The starting design was an antibody Fv bound, in the model, to a cold shock domain-containing protein from Ferruginivarius sediminum. Nothing was tested for binding, and every structure and outcome here comes from prediction. Residues are numbered sequentially along each chain.

Target: MREESFASAANDDGGQFASGTVKFYRADKGFGFVTPDDGSGDVYLPSKVLDALGIDRLQKGQRVKLRRRQGAKGPEVEDLRVLAS

Starting design: VH: EVQLQQSGPELVRPGASMKISCKASGYTFTNYFMNWVKQSHGKNLEWIGLIYPSAGFISYNQKFKGKATLTVDKSSSTAYMELLSLTSEDSAVYYCARIPVDDDDDDASNYWGQGTTLTVSS VL: QAVVTQESALTTSPGETVTLTCRSSTGAVTTRYTVNWVQEKPDHLFTGLIGGKNRRNPGVPARFSGSLIGDKAALTITGAQTEDEAIYFCALFHDPLWVFGGGTKLTVL

A model of the two together, with the target as the first chain:
């Protein structure tokens, strides 16, 4: 059984993943924002996070899970998981 | 109608701090970057920084880090810029401006406040 | 440390076509930049002209257009009018930083 509910098992990944929706992503500018479901405010999404996943864009409305950290310009996405449509 | 209404002119002493307000109307305040710009006595425009109200995302021109602090009050659709440790070099007209970065947004127009004149007396 | 350069002054006549340019010290102004143009009239009256993908603000006359020409951004006024006498600034956005040009004083004689 290969289910990855694993974040509770051993992998304290430095924070919880939250569910959210891509507000926009500008591939030509290399950034965007994600709106978390918990209403905590939009979170900056830098291109390096998408690069690490091997993807170059996201559409407005795409469902995601995100882990965030405090960045130099405010909260930003540290890790992202794209949910199946 | 998009409008950006700034607070009135200020005369302050060196070493003081002051805060300029910019009340936005006619659009969804939290969906657009708010910018601040300095114009010294008819000189070039200097970009100070921007804030994205929905995210608390802030980007400063390096020259103004430590001089300016950007905040918003989302409930009143008002942006603020605080200038610290004022000197005569800070005497200028300051503008808030909604300058769009998203080329695909239907509302890609830029709008400027009327300016706030700051005079720092010697 | 990008520097954005514009012509310091240009002179034209009513009915003529004039083009103002906006150059970046970091290289060609490509479609990766967001380009905005603003007009300043006395006394400190700023009116947005062009934003986004060369979109005119509401109420801006059709004689104003934005484009990329070679490695520069350009503002073209086709059929200049005497009320177009003003200072014109461009601003370039890259990597959540804006840089303003020095402004072009346009005289219409």
């Amino acid at each position: 059984m290969r289910e990855e509910s694993f974040a509770s098992a051993a992998n304290d990944d430095g924070g919880q993943f939250a569910s959210g929706t891509v507000k926009f992503y500008r591939a030509d500018k290399g950034f965007g924002f994600v709106t978390p479901d918990d209403g905590s405010g939009d979170v900056y999404l830098p291109s390096k996070v998408l690069d690490a996943l091997g993807i170059d864009r996201l559409q407005k409305g795409q469902r995601v899970k995100l882990r965030r950290r405090q960045g130099a310009k405010g909260p930003e996405v540290e890790d992202l998981r794209v949910l199946a449509s | 109608e998009v409008q950006l209404q700034q607070s009135g002119p200020e005369l302050v002493r060196p070493g003081a701090s002051m805060k300029i307000s910019c009340k936005a109307s006619g659009y969804t305040f939290t969906n657009y970057f708010m910018n601040w710009v300095k114009q010294s006595h008819g000189k070039n425009l200097e970009w100070i920084g921007l804030i994205y109200p929905s995210a608390g995302f802030i980007s400063y021109n390096q020259k103004f880090k430590g001089k300016a602090t950007l905040t918003v009050d989302k409930s009143s659709s008002t942006a603020y810029m605080e200038l610290l440790s004022l000197t005569s070099e800070d005497s200028a007209v300051y503008y808030c401006a909604r300058i769009p970065v998203d080329d695909d947004d239907d509302d890609a127009s830029n709008y400027w406040g009327q300016g706030t004149t700051l005079t720092v007396s010697s | 440390q990008a520097v954005v350069t514009q012509e310091s002054a240009l002179t034209t006549s009513p009915g003529e076509t004039v083009t103002l340019t906006c150059r970046s010290s970091t290289g060609a102004v490509t479609t990766r930049y967001t380009v905005n143009w603003v007009q300043e009239k006395p006394d400190h009256l700023f009116t947005g002209l062009i934003g986004g993908k060369n979109r005119r603000n509401p109420g801006v006359p059709a004689r104003f257009s934005g484009s990329l020409i070679g490695d520069k951004a350009a503002l073209t006024i086709t059929g200049a009018q005497t009320e177009d006498e003003a200072i014109y600034f461009c601003a370039l956005f890259h990597d959540p930083l804006w840089v303003f040009g020095g402004g072009t004083k346009l005289t219409v004689l």

The Fv sat across the target's strands and neighbouring loops. VH F33 and Y52 lay against target F33, while VH F33, VH V101 and VL F93 met target F31. In CDR-H2, VH F57 covered target F33, Y44 and K73, and VH S54 and I58 made backbone hydrogen bonds to target D42 and K73, respectively. VH N31, Y52 and S54 hydrogen-bonded to target K23, and aspartates in CDR-H3 paired with target R26 and K29.

## Variant 1: CDR-H3

VH D103→W was predicted to be harmless but no help, and the parent stayed. The aspartate had formed a salt bridge with target K29 while sitting near the like charge of target D28. Tryptophan gave up both and rested against target F24, so the gains and losses may have cancelled.

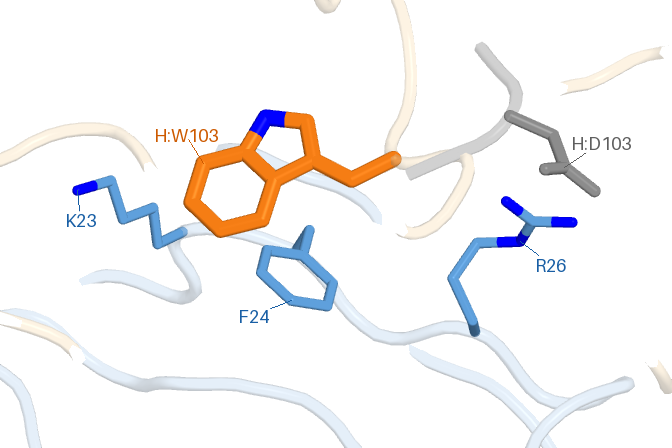
VH D103→W near target K23, F24 and R26, with the old binder laid onto the new pose, the old side chain gray, the new one orange and target residues blue. Throughout, dashed lines are the polar contacts of just the one model drawn; the description keeps to bonds found in a majority of the models.

## Variant 2: CDR-H2

VH S54→Y/A55→R scored far below the parent. The serine had hydrogen-bonded to target K23 and D42, and the alanine had fitted against target F33 and D42. The variant could not be placed reliably, so its contacts are unknown. Two large side chains may have been too much for this close approach.

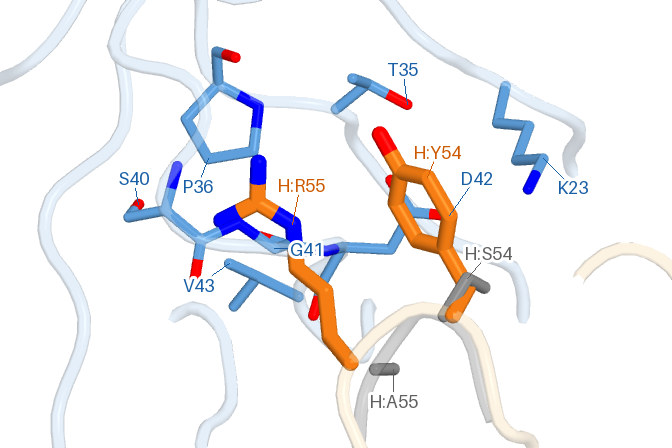
VH S54→Y/A55→R laid onto the parent's pose, near target K23, S40, G41, D42 and V43.

## Variant 3: CDR-H2

VH F57→W/S59→A was a better predicted binder and became the parent. Tryptophan kept the phenylalanine's contacts with target F33, Y44 and K73 and also reached G74, while alanine touched target K73 as serine had. The broader ring is a plausible source of the gain, although the edits came together.

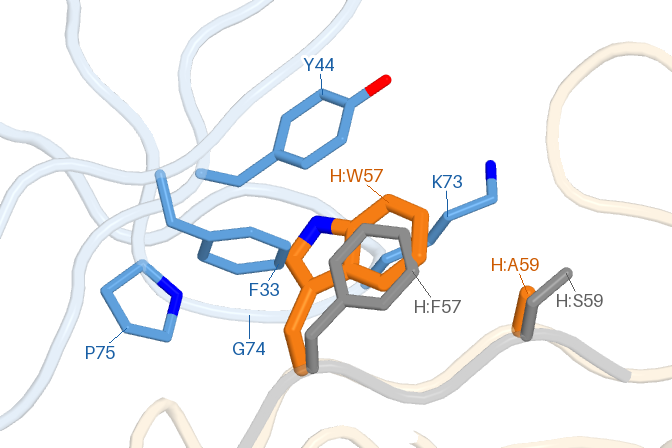
VH F57→W/S59→A with target F33, Y44, K73, G74 and P75.

## Variant 4: CDR-H3

VH V101→L was expected to hurt, and the parent was kept. Valine and leucine both lay against target F31, so the longer side chain found no new partner in this setting. The contacts do not explain the drop.

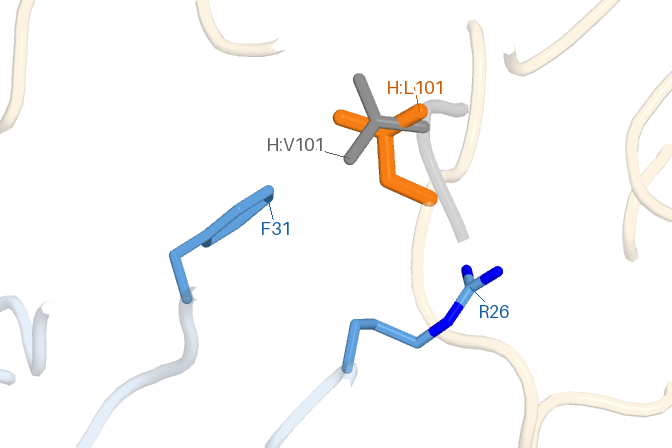
VH V101→L with target R26 and F31.

## Variant 5: CDR-H2 and CDR-L1

VH A59→S/VL Y33→A scored above the parent and replaced it. The restored serine still touched target K73. VL Y33 had made a backbone hydrogen bond to target K29, which the alanine only grazed, and the VH T30 backbone gained a bond to target K23. These shifts give no clear reason for the improvement, but they showed that VH W57 did not need alanine at 59.

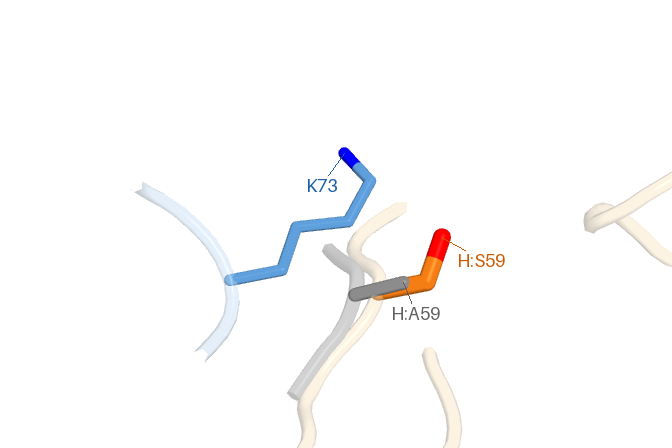
VH A59→S beside target K73.

## Variant 6: CDR-H2

VH I58→H/S59→L was predicted to be very harmful and was dropped. Histidine kept the backbone pairing with target K73 and added side-chain contact there, and leucine touched that lysine as serine had. However, VH W57 lost target G74 and VH S54 lost its bond to target K23. The added bulk may have unseated the loop.

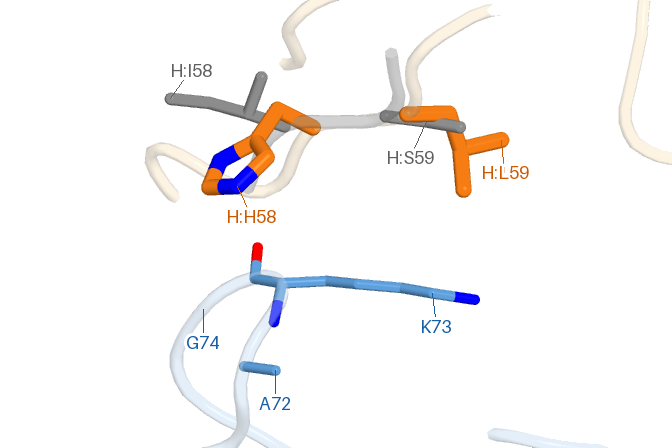
VH I58→H/S59→L with target A72, K73 and G74.

## Variant 7: CDR-H1 and CDR-L3

VH T30→D/VL P96→D scored level with the parent, which was retained. Where the proline had only brushed target K73, VL D96 formed a salt bridge with it and a hydrogen bond to target Y44. VH D30 lost the threonine's backbone bond to target K23. The edits may have offset each other, or the new polar contacts may have barely repaid the cost of shedding water.

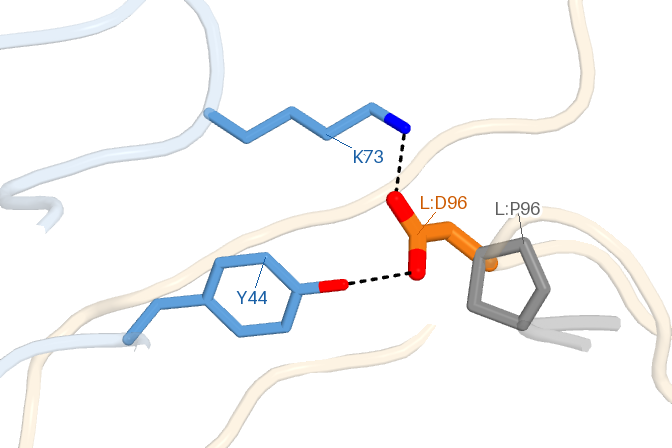
VL P96→D with target Y44 and K73.

## Variant 8: CDR-L3

VL D95→I was predicted to be helpful and was carried forward. The aspartate had put a charge against the ring of target F31, whereas isoleucine lay against both F31 and Y44. A nonpolar side chain probably suits these aromatic faces better. Elsewhere, VH D104 gained contact with target R26, and the backbone bonding to target K29 passed from VL R32 to VL T31 and A33.

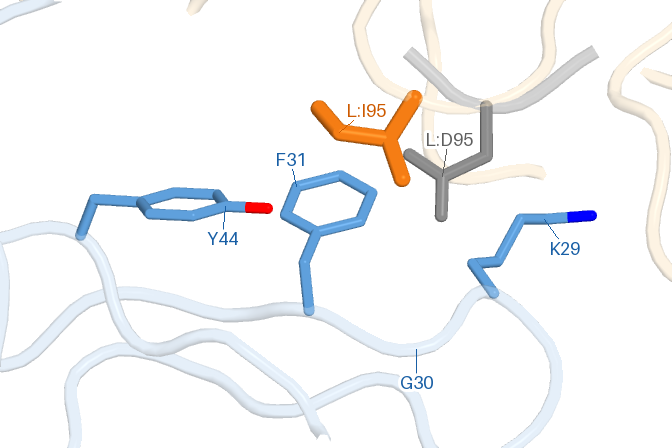
VL D95→I with target K29, G30, F31 and Y44.

## Variant 9: CDR-H2 and CDR-L1

VH I58→V/VL T34→L was a much poorer predicted binder, leaving the parent in place. Valine preserved the backbone pairing with target K73. Leucine, which has no hydroxyl, lost the threonine's hydrogen bond to target K29, and VH D104 lost its salt bridge with target R26. Those polar losses could explain the fall, though neither edit was tried alone.

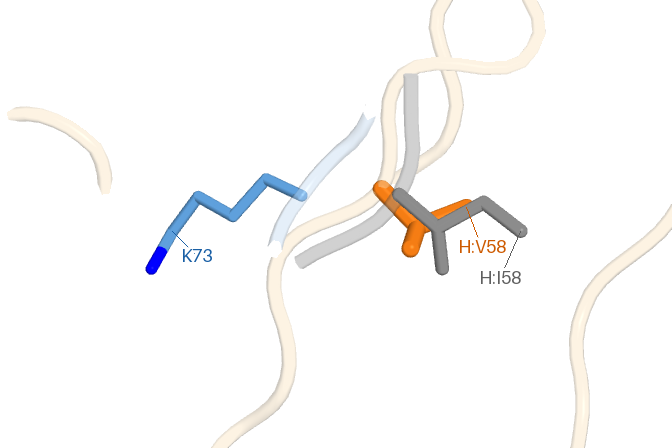
VH I58→V beside target K73.

## Variant 10: CDR-H2 and CDR-L3

VH I58→R/VL F93→L scored below the parent and was set aside. Arginine also kept the backbone pairing with target K73. VL F93 had touched target F31, but leucine met target K29 instead, and VL I95 lost target Y44. Thinner cover of the aromatic patch is one possible cause, though the arginine may have contributed.

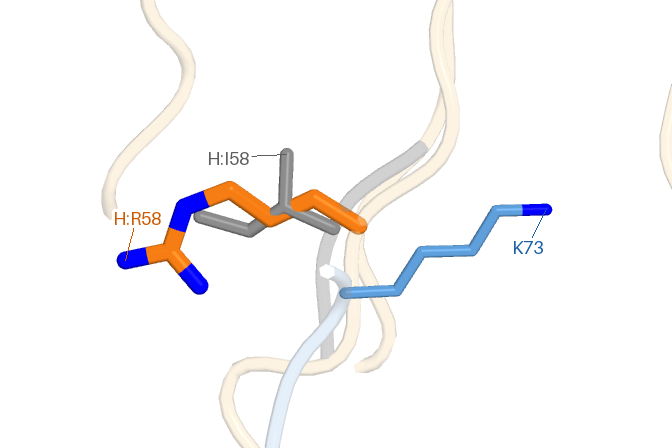
VH I58→R beside target K73.

## Variant 11: CDR-H1 and CDR-H2

VH F33→I/S59→R was expected to hurt badly and was not kept. The phenylalanine had bridged target F31 and F33, whereas isoleucine made no lasting contact. Arginine replaced the serine's contact with a positive charge close to target K73. The pose shifted, and VH W57 left target K73 and G74 for F31. Either the missing ring or the repulsion could have been responsible.

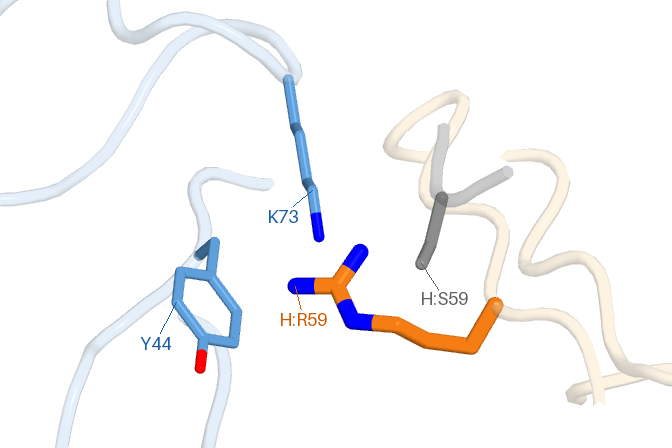
VH S59→R with target Y44 and K73.

## Variant 12: CDR-L3

VL I95→G/P96→N was predicted to be harmful, so the parent stood. Glycine gave up the isoleucine's contacts with target F31 and Y44, and asparagine traded the proline's contact with target K73 for a hydrogen bond to Y44. That bond apparently did not make up for the lost nonpolar surface, and the loop may also have become more flexible.

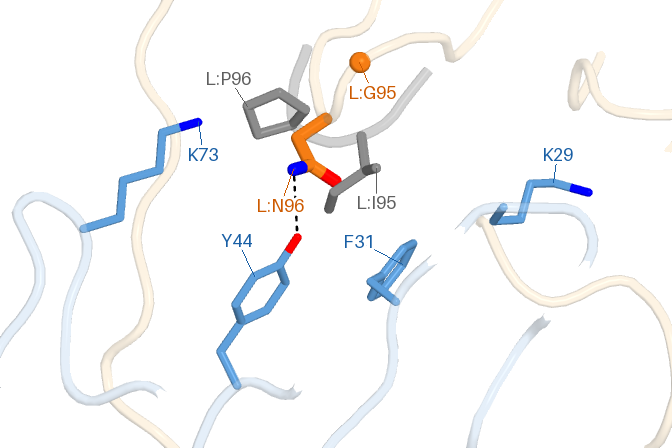
VL I95→G/P96→N with target K29, F31, Y44 and K73.

## Variant 13: CDR-H3 and CDR-L1

VH V101→L/VL A33→Y scored above the parent and took its place. Leucine lay against target F24, where valine had touched F31, and the restored tyrosine kept the backbone bond to target K29. VH D102 also reached target F24, and VH Y52 bonded to target D42 as VH S54 lost its side-chain bonds.

The same leucine had been predicted to hurt in variant 4, where it stayed on target F31. With VL I95 now covering that ring, it may have been free to settle elsewhere, though the tyrosine could share the credit.

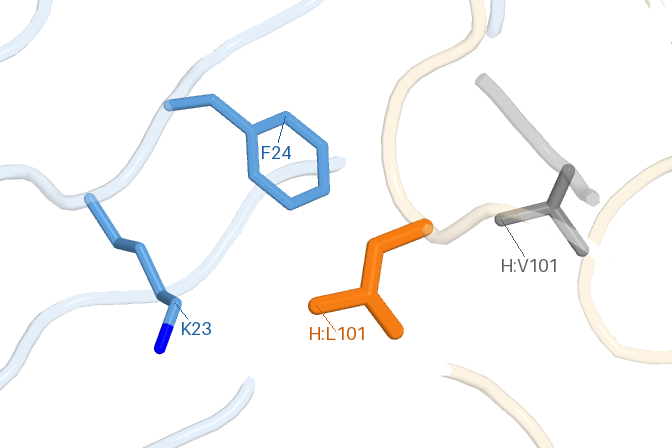
VH V101→L near target K23 and F24, with the old binder laid onto the new pose.

## Variant 14: CDR-H2 and CDR-L3

VH S54→D/VL I95→V was a poorer predicted binder and was discarded. The serine had paired with target D42 backbone to backbone. Aspartate bonded to that backbone and touched target G41, but brought its charge close to D42's own. Valine kept the contacts with target F31 and Y44, so repulsion seems the likelier cause. VH L101 also slipped from target F24 back to F31.

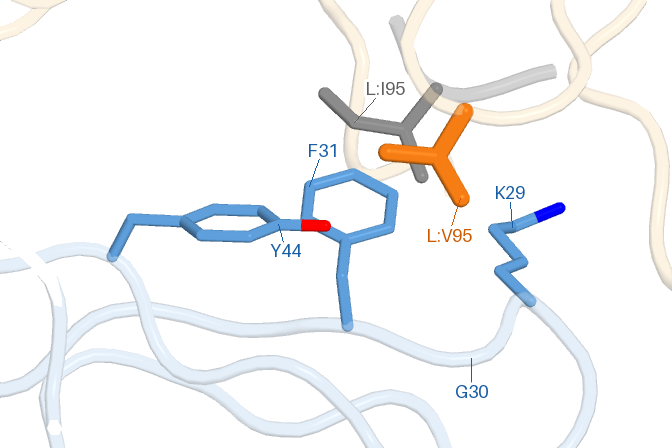
VL I95→V with target K29, G30, F31 and Y44.

## Variant 15: CDR-H2

VH S59→D scored far below the parent, which was unchanged. Aspartate kept the serine's contact with target K73 and added a salt bridge, yet VL P96 lost that lysine and VH F33 lost target F31. The charge may have been costly to bury or may have disturbed the surrounding fit.

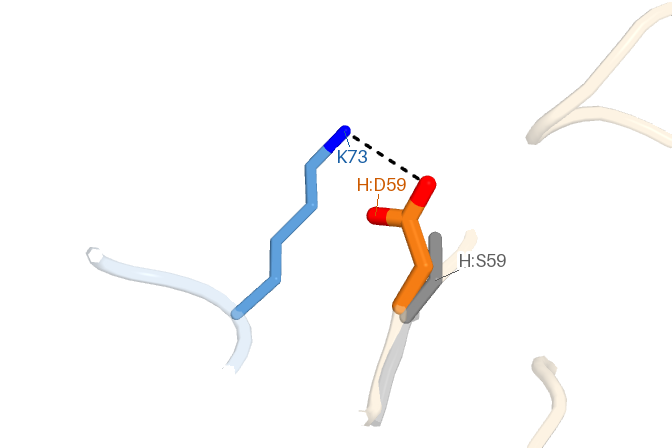
VH S59→D beside target K73.

## Variant 16: CDR-H2 and CDR-H3

VH W57→F/L101→V was expected to hurt and was not adopted. Phenylalanine touched target F33, Y44 and K73 but missed G74, which tryptophan had reached. Valine sat on target F31 rather than F24, and VH F33 lost its own contact with F31. The longer reach of the parent's side chains probably mattered, though their shares cannot be separated.

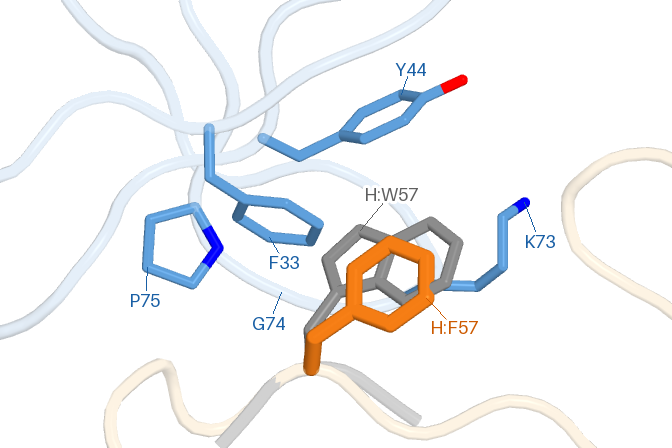
VH W57→F with target F33, Y44, K73, G74 and P75.

## Variant 17: CDR-H2 and CDR-L3

VH W57→F/VL I95→P was predicted to be very harmful, and the parent was kept. Phenylalanine again gained target F33 and lost G74. Proline held the isoleucine's contact with target F31 but not with Y44, and VL T31 lost a hydrogen bond to target D28. Besides covering less surface, a proline next to VL P96 may have distorted the loop.

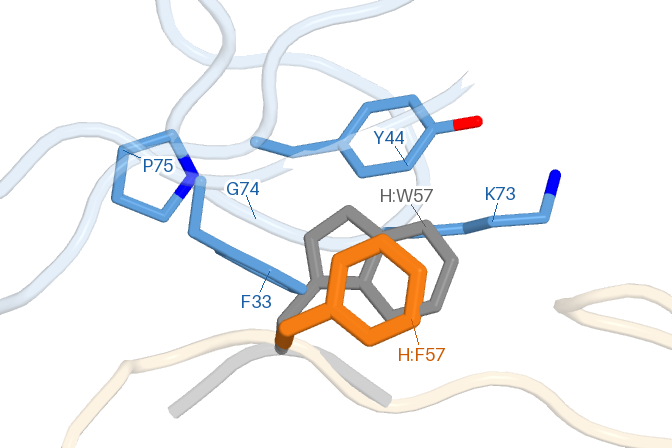
VH W57→F with target F33, Y44, K73, G74 and P75.

## The resulting design

Variant 13 was the best design, a far better predicted binder than the start, with a confidently modelled interface. Its net edits were VH F57→W/V101→L and VL D95→I.

Final design: VH: EVQLQQSGPELVRPGASMKISCKASGYTFTNYFMNWVKQSHGKNLEWIGLIYPSAGWISYNQKFKGKATLTVDKSSSTAYMELLSLTSEDSAVYYCARIPLDDDDDDASNYWGQGTTLTVSS VL: QAVVTQESALTTSPGETVTLTCRSSTGAVTTRYTVNWVQEKPDHLFTGLIGGKNRRNPGVPARFSGSLIGDKAALTITGAQTEDEAIYFCALFHIPLWVFGGGTKLTVL

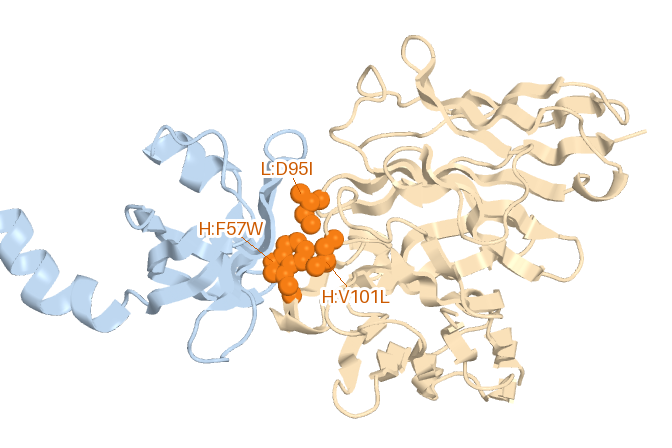
The whole final complex, with the target pale blue, the binder pale orange and the side chains that differ from the start as orange spheres.

## What the target favors

The predictions favored broad nonpolar cover of the target's aromatic residues. That meant an aromatic ring at VH 33 against target F31 and F33, tryptophan at VH 57 spanning target Y44, K73 and G74, and isoleucine at VL 95 across target F31 and Y44. The last had the clearest support, because it helped as a single edit. Leucine at VH 101 was favored only in a setting where it reached target F24.

Polar contacts framed this patch. VH N31 and Y52 bonded to target K23, the aspartates at VH 102 to 104 paired with target R26 or K29, and the CDR-L1 backbone held target K29. The backbones of VH S54 and I58 paired with target D42 and K73, respectively, and the predictions favored small, uncharged side chains at VH 54, 55 and 59.

The things to avoid were bulk at those small positions, like charges beside target D42 or K73, and the loss of cover over target F31 and Y44, although most of this evidence came from paired edits. A new salt bridge was not enough on its own: pairing with target K73 brought no net gain from VL 96 and a large predicted loss from VH 59.